# Fitting a nanobody to the small subunit of exodeoxyribonuclease 7

How does a binder cover greasy side chains without stranding the charges beside them? Our site, on the small subunit of Helicobacter exodeoxyribonuclease 7, mixes both on a helix and takes in a lysine-rich loop. Every structure and outcome here is computed, and none is measured.

Target: MQDELFETEKAPPKNAKNAPKKSFEEHVHSLEQAIDRLNDPNLSLKDGMDLYKTAMQELFLAQKLLENAYLEYEKLQTTDKKA

Starting nanobody: QVQLVESGGGSVQAGGSLRLSCAASGNIRGVKAYGWFRQAPGKEREGVAALDAGDGDTYYADSVKGRFTVSLDNAKNTVYLQMNSLKPEDTALYYCAADRIIYPGLWLTEEAYNYWGQGTQVTVSA

Co-folded model of the target and the binder:
Amino acid sequence: MQDELFETEKAPPKNAKNAPKKSFEEHVHSLEQAIDRLNDPNLSLKDGMDLYKTAMQELFLAQKLLENAYLEYEKLQTTDKKA
Amino acid sequence: QVQLVESGGGSVQAGGSLRLSCAASGNIRGVKAYGWFRQAPGKEREGVAALDAGDGDTYYADSVKGRFTVSLDNAKNTVYLQMNSLKPEDTALYYCAADRIIYPGLWLTEEAYNYWGQGTQVTVSA
Repeated sequence: MQDELFETEKAPPKNAKNAPKKSFEEHVHSLEQAIDRLNDPNLSLKDGMDLYKTAMQELFLAQKLLENAYLEYEKLQTTDKKA
Repeated sequence: QVQLVESGGGSVQAGGSLRLSCAASGNIRGVKAYGWFRQAPGKEREGVAALDAGDGDTYYADSVKGRFTVSLDNAKNTVYLQMNSLKPEDTALYYCAADRIIYPGLWLTEEAYNYWGQGTQVTVSA
């Protein structure tokens, strides 16, 4: 989900704060940051559980992008076979 | 592969009601998540309502709470969106979405769903 730093690329009038959806690599980066924070020995139980949930959400969304990429790859192979 | 077909869209005056249907077919064994999304002209698609078919839990955007109800008929594999007290702001192309599982907190996040219908138009006139 790219909802943070990058602006929408639309040519129409300026929109509200619609950041671009995150790329696969951005989700992985967010996940890696969360894993590093989970290694903090001063992390409270509550903060650790919240961080773990956030990390799992990032992982889940990254997996969805891979699933979509696989589906697109299959469509390209089908099209090439007809050509 | 899962196919989703929406129906029930149309035009209605403000204050009116519509019920949308989404018929699911294909390899739907294990589909446990259904969502309704909408996209108004010039806006990004947003989550409206979702249903966990496993435990019956439902999720709603704040803008539709108390007015919209999502439900599932397991026998027909059909998800409904009952829309009451419609406002012109509800005018949009409404999409049905589905997936096998949604991680907590992502029920109204469109990136969490990989199967989508073609959409049905809802127009609410003042």

Numbering runs sequentially along each chain, with no antibody scheme. Substitutions are always in the binder, within its CDR3 loop unless stated. Each variant is compared with the parent, the best design so far.

## 1. Positions 99, 110 and 111

Problem: Asp99 forms a salt bridge with target Lys64, Glu110 has no steady partner, and Glu111 rests against target Lys21. What do p.Asp99Gln, p.Glu110Tyr and p.Glu111Gln do together?

Solution: The variant is expected to be a far weaker binder, with no reliable pose. Stripping negative charge near target lysines is a plausible cause.

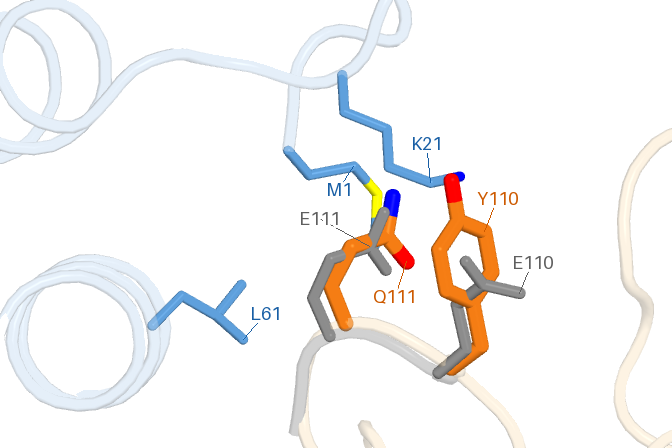
Substitutions p.Glu111Gln and p.Glu110Tyr with target Met1, Lys21 and Leu61; old side chains are gray, new ones orange and target residues blue. The close-ups each come from a single predicted structure, whose polar contacts are dashed; the text follows the consensus of the predictions, so the two can differ.

## 2. Positions 99 and 114

Problem: Asp99 pairs with target Lys64, and Asn114 hydrogen-bonds to target Glu67 and Asn68. How do p.Asp99Leu and p.Asn114Phe fare?

Solution: We expect a weaker binder, and its placement is uncertain. Neither hydrophobic side chain can make those polar bonds, so either may be responsible.

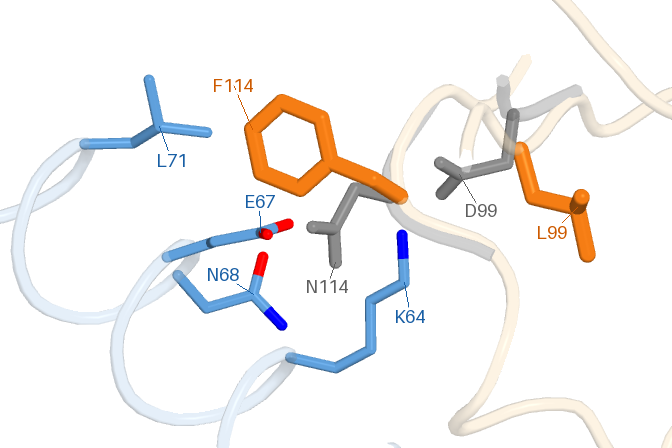
Substitutions p.Asn114Phe and p.Asp99Leu with target Lys64, Glu67, Asn68 and Leu71.

## 3. Positions 101, 106 and 114

Problem: Ile101 grazes target Phe60 and Lys64, Leu106 lies against target Gln57, Phe60 and Leu61, and Asn114 bonds to Glu67 and Asn68. What follows from p.Ile101Val, p.Leu106Gln and p.Asn114Thr?

Solution: A weaker binder is expected, without a settled pose. Glutamine may suit the greasy patch poorly, though its effect is not isolated.

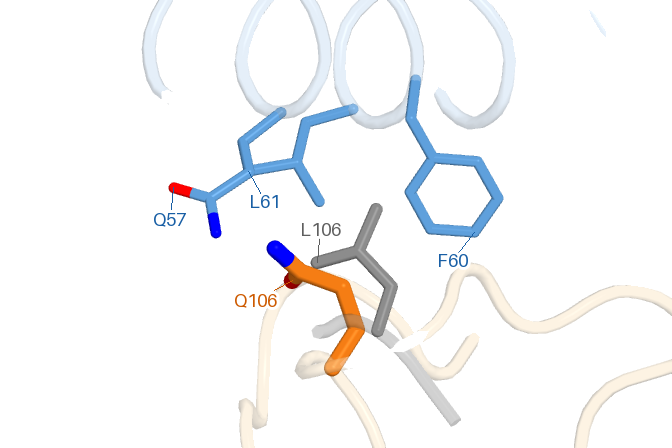
Substitution p.Leu106Gln with target Gln57, Phe60 and Leu61.

## 4. Position 106

Problem: Leu106 sits on target Gln57, Phe60 and Leu61. What does p.Leu106Phe do alone?

Solution: This variant is expected to be a weaker binder and cannot be placed confidently. Phenylalanine is also hydrophobic, which suggests that shape matters here.

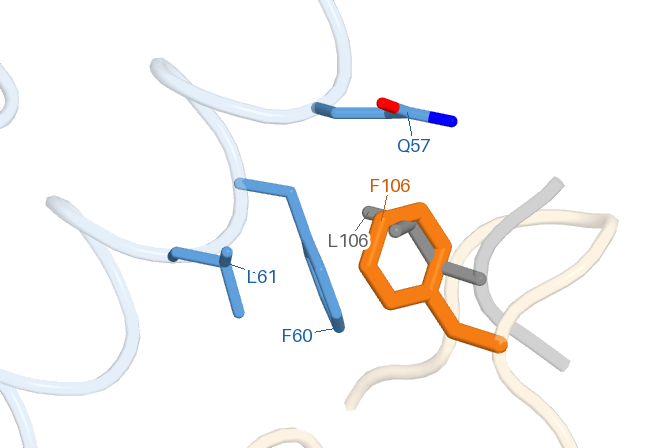
Substitution p.Leu106Phe with target Gln57, Phe60 and Leu61.

## 5. Position 115

Problem: Tyr115 makes no lasting contact with the target. What happens with p.Tyr115Phe?

Solution: The variant is expected to be a stronger binder and becomes the parent. The pose shifts, and Phe115 meets target Leu71, perhaps more easily without a hydroxyl to bury. In the framework, Glu44 gains a salt bridge to target Lys21, Arg45 hydrogen-bonds to the backbone of target Ala16, and Tyr95 leans on that alanine. Asn114 loses its bond to target Glu67.

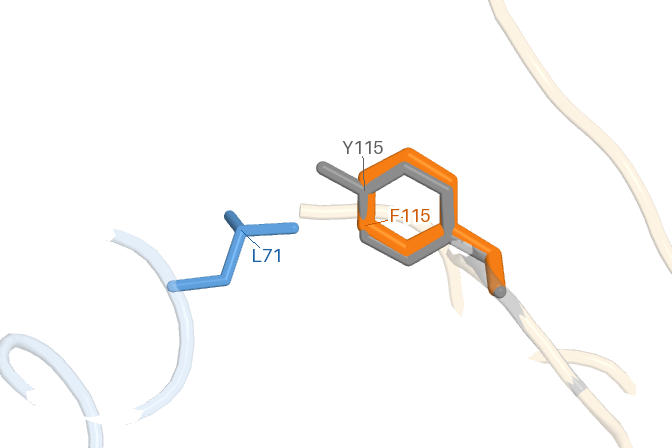
Substitution p.Tyr115Phe with target Leu71.

## 6. Positions 101 and 111

Problem: Ile101 brushes target Phe60 and Lys64, while Glu111 skims target Lys17, Lys21, Leu61 and Lys64. What comes of p.Ile101Val with p.Glu111Lys?

Solution: Expect a much weaker binder, with no dependable pose. Repulsion between Lys111 and the target's lysines is the likelier explanation, although valine may contribute.

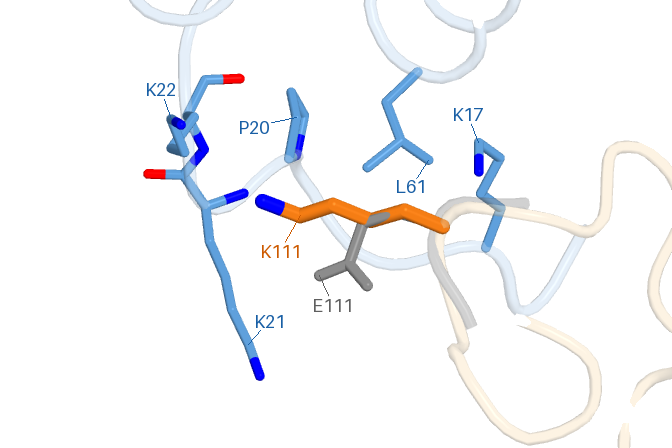
Substitution p.Glu111Lys with target Lys17, Pro20, Lys21, Lys22 and Leu61.

## 7. Positions 114 and 115

Problem: Asn114 now rests on target Lys64, Asn68 and Leu71, and Phe115 on Leu71. How do the larger p.Asn114Tyr and p.Phe115Trp compare?

Solution: Together they are expected to make a weaker binder. Tyr114 touches target Asn68 and Leu71 and hydrogen-bonds to Glu72, but Trp115 hardly reaches Leu71. Tyr95 leaves target Ala16, and Glu110 loses a hydrogen bond to target Asn18. The added bulk may pry the binder from the target's loop.

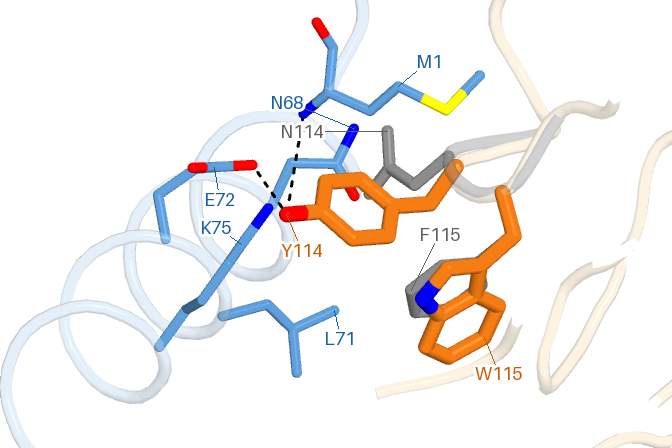
Substitutions p.Asn114Tyr and p.Phe115Trp with target Asn68, Leu71, Glu72 and Lys75.

## 8. Positions 106, 112 and 114

Problem: Leu106 covers target Gln57, Phe60 and Leu61, Ala112 grazes Phe60, Leu61 and Lys64, and Asn114 meets Lys64, Asn68 and Leu71. What of p.Leu106Val, p.Ala112Ser and p.Asn114Gln?

Solution: Mild as they look, they are expected to give a far weaker binder, with an unresolved pose. Valine may fall short of the patch, but any of these substitutions could be at fault.

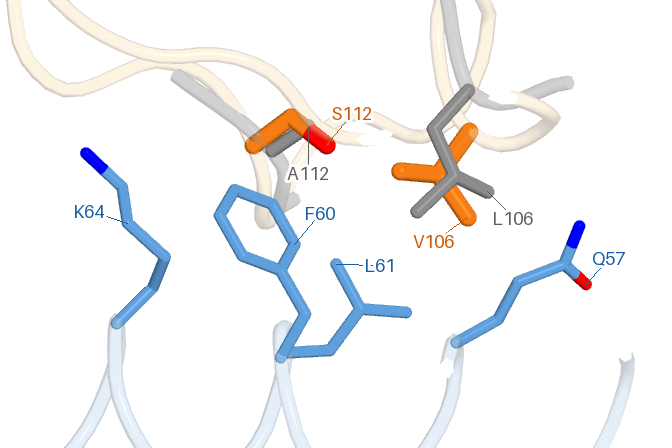
Substitutions p.Leu106Val and p.Ala112Ser with target Gln57, Phe60, Leu61 and Lys64.

## 9. Positions 103 and 114

Problem: Tyr103 lies across target Met56, Gln57 and Phe60, and Asn114 against Lys64, Asn68 and Leu71. Where do p.Tyr103Phe and p.Asn114Asp lead?

Solution: The expectation is a much weaker binder that finds no clear pose. Aspartate cannot donate hydrogen bonds as asparagine does and may repel target Glu67; the lost tyrosine hydroxyl could also matter.

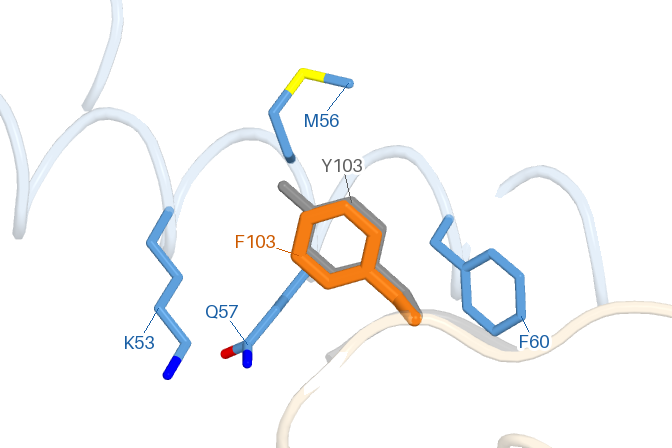
Substitution p.Tyr103Phe with target Lys53, Met56, Gln57 and Phe60.

## 10. Positions 99 and 101

Problem: Asp99 pairs with target Lys64 but lies near the like-charged Glu67, and Ile101 brushes Phe60 and Lys64. What do p.Asp99Tyr and p.Ile101Leu bring?

Solution: A far weaker binder is expected, with no trustworthy placement. Losing the salt bridge probably outweighs any relief from repulsion, though leucine's part is unknown.

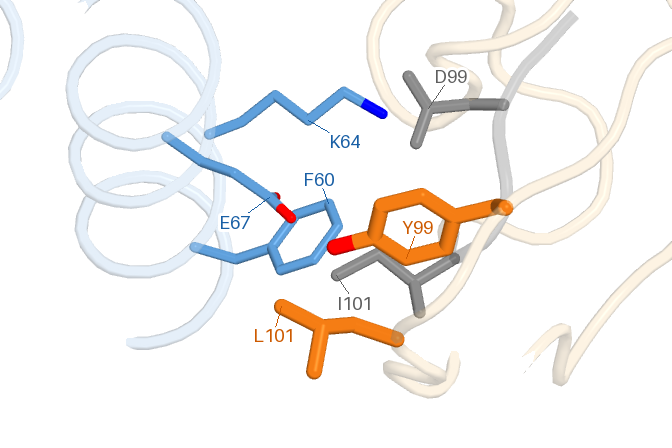
Substitutions p.Asp99Tyr and p.Ile101Leu with target Phe60, Lys64 and Glu67.

## 11. Positions 102 and 103

Problem: Ile102 just reaches target Phe60, and Tyr103 covers Met56, Gln57 and Phe60. How does the site take p.Ile102Lys and p.Tyr103Arg?

Solution: We expect a much weaker binder, and no firm pose emerges. Positive charges likely sit badly on a greasy patch flanked by lysines.

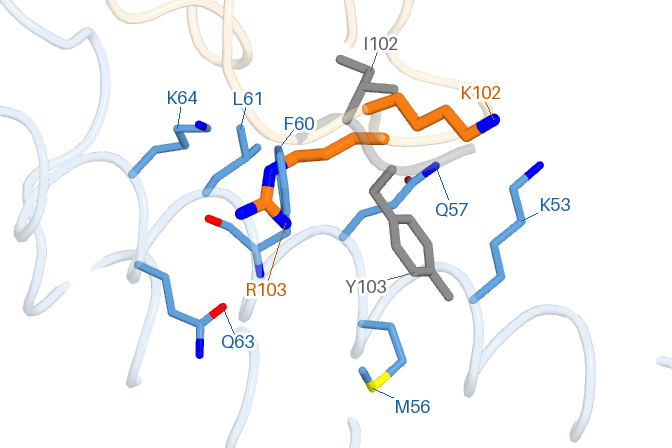
Substitutions p.Tyr103Arg and p.Ile102Lys with target Lys53, Met56, Gln57, Phe60 and Lys64.

## 12. Positions 101, 103 and 111

Problem: Ile101 grazes target Phe60 and Lys64, Tyr103 covers Met56, Gln57 and Phe60, and Glu111 skims Lys17, Lys21, Leu61 and Lys64. What results from p.Ile101Asp, p.Tyr103Met and p.Glu111Asp?

Solution: This combination is expected to be a stronger binder, and all three substitutions carry forward. Asp101 settles against target Phe60, Met103 keeps the tyrosine's partners, and Asp111 hydrogen-bonds to the backbone of target Lys21. Extra negative charge and a flexible hydrophobic chain may both help, but we cannot divide the credit.

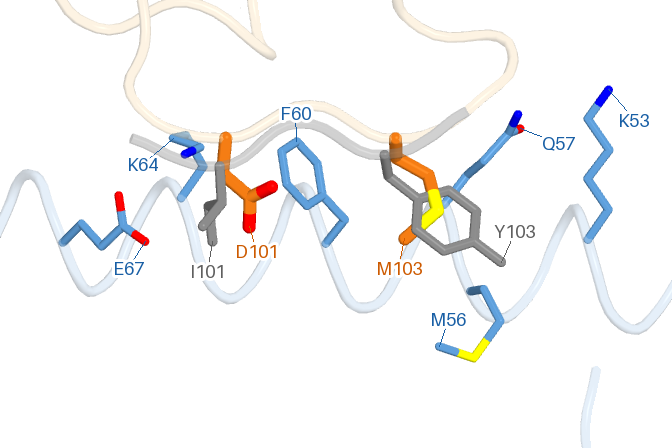
Substitutions p.Tyr103Met and p.Ile101Asp with target Met56, Gln57, Phe60, Lys64 and Glu67.

## 13. Position 106

Problem: Leu106 still contacts target Gln57, Phe60 and Leu61. What does p.Leu106Lys do?

Solution: The variant is expected to be a far weaker binder, lacking a credible pose. Burying a charge against Phe60 and Leu61 is presumably costly.

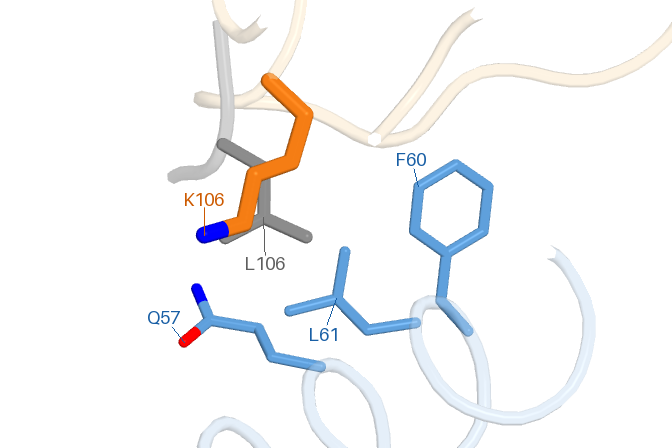
Substitution p.Leu106Lys with target Gln57, Phe60 and Leu61.

## 14. Position 115

Problem: In the current parent, Phe115 has no consistent target contact. What is the effect of p.Phe115Thr?

Solution: We expect a comparable binder, so the parent stays. Thr115 brushes target Asn15, while Asn114 gains hydrogen bonds to Asn15 and Lys17. The ring seems dispensable in this background.

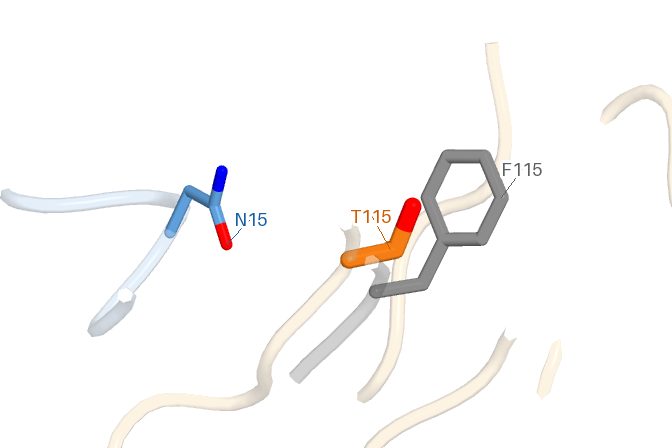
Substitution p.Phe115Thr with target Asn15.

## 15. Positions 108 and 113

Problem: Leu108 has no steady partner, and Tyr113 makes a backbone hydrogen bond with target Lys17. How do p.Leu108Asn and p.Tyr113Trp fare?

Solution: A stronger binder is expected, and it becomes the parent. Asn108 stays clear of the target, and Trp113 only grazes Lys17. Elsewhere, Asp101 gains a salt bridge to target Lys64, Asn114 hydrogen-bonds to Lys17 and Arg45 leans on Ala16, while Pro104 loses its backbone bond to Gln57. The benefit may be indirect, through the shape of CDR3.

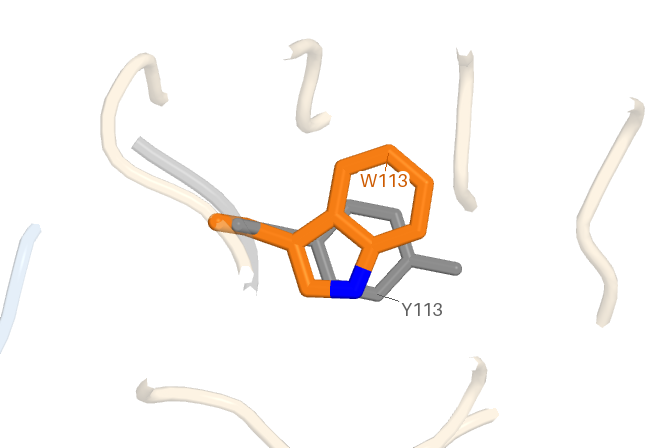
Substitution p.Tyr113Trp, with no target residue near enough to draw.

## 16. Position 31

Problem: Val31, in CDR1, makes no regular contact with the target. What does p.Val31Ile do?

Solution: The variant is expected to be an equivalent binder, and valine stays. Ile31 finds no partner either, which probably explains the indifference.

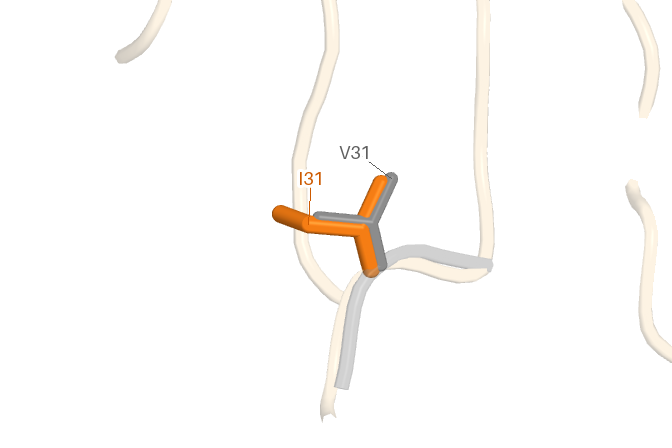
Substitution p.Val31Ile, with no target residue near enough to draw.

## 17. Position 99

Problem: Asp99 sits near target Glu67 and pairs with Lys64, as Asp101 now does. What does p.Asp99Leu do by itself?

Solution: It is expected to yield a far weaker binder. Leu99 touches target Phe60 and Lys64, but its salt bridge is gone, as is the one from binder Arg100 to target Glu67. Hydrophobic contact apparently cannot replace this charge network.

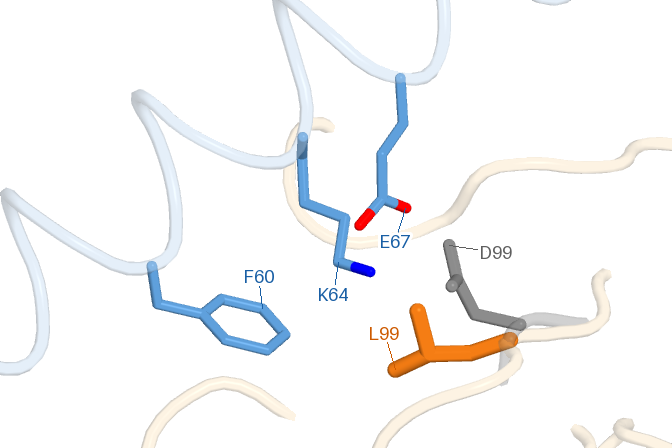
Substitution p.Asp99Leu with target Phe60, Lys64 and Glu67.

## What the target wants

The best design is variant 15, carrying p.Ile101Asp, p.Tyr103Met, p.Leu108Asn, p.Glu111Asp, p.Tyr113Trp and p.Tyr115Phe. It is expected to be a far stronger binder than the start, with moderate confidence in its interface.

Final nanobody: QVQLVESGGGSVQAGGSLRLSCAASGNIRGVKAYGWFRQAPGKEREGVAALDAGDGDTYYADSVKGRFTVSLDNAKNTVYLQMNSLKPEDTALYYCAADRDIMPGLWNTEDAWNFWGQGTQVTVSA

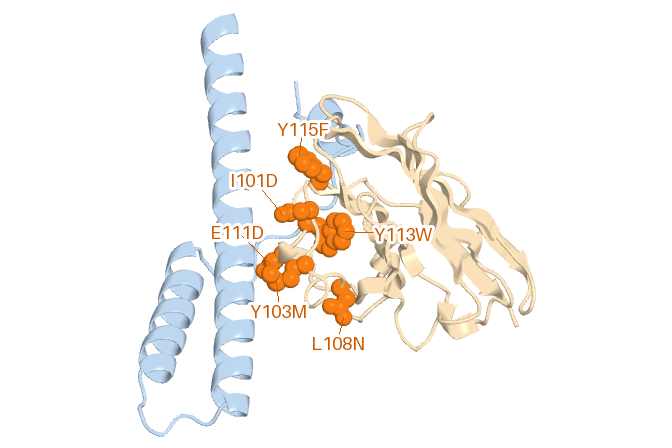
The final complex, with the target pale blue, the binder pale orange and the substituted side chains as orange spheres.

On the target's helix, the predictions favor Leu106 against Phe60 and Leu61, with Met103 over Met56, Gln57 and Phe60. Beside these they favor complementary charges: Asp99 and Asp101 for target Lys64, and Arg100 for target Glu67. Phe115 reaches target Leu71, though that position appears more forgiving.

At the target's loop, they favor Glu110 and Asp111 hydrogen-bonding to Asn18 and the Lys21 backbone, while framework Arg45, Tyr95, Trp116 and Gly117 gather around Ala16. Small, polar Asn114 links the target's loop and helix; every replacement tried fares worse, though always alongside other substitutions.

The predictions argue against removing the charge at 99, swapping leucine at 106 for a ring or a charge and, less certainly, adding bulk at 114 and 115 or positive charge at 102, 103 or 111.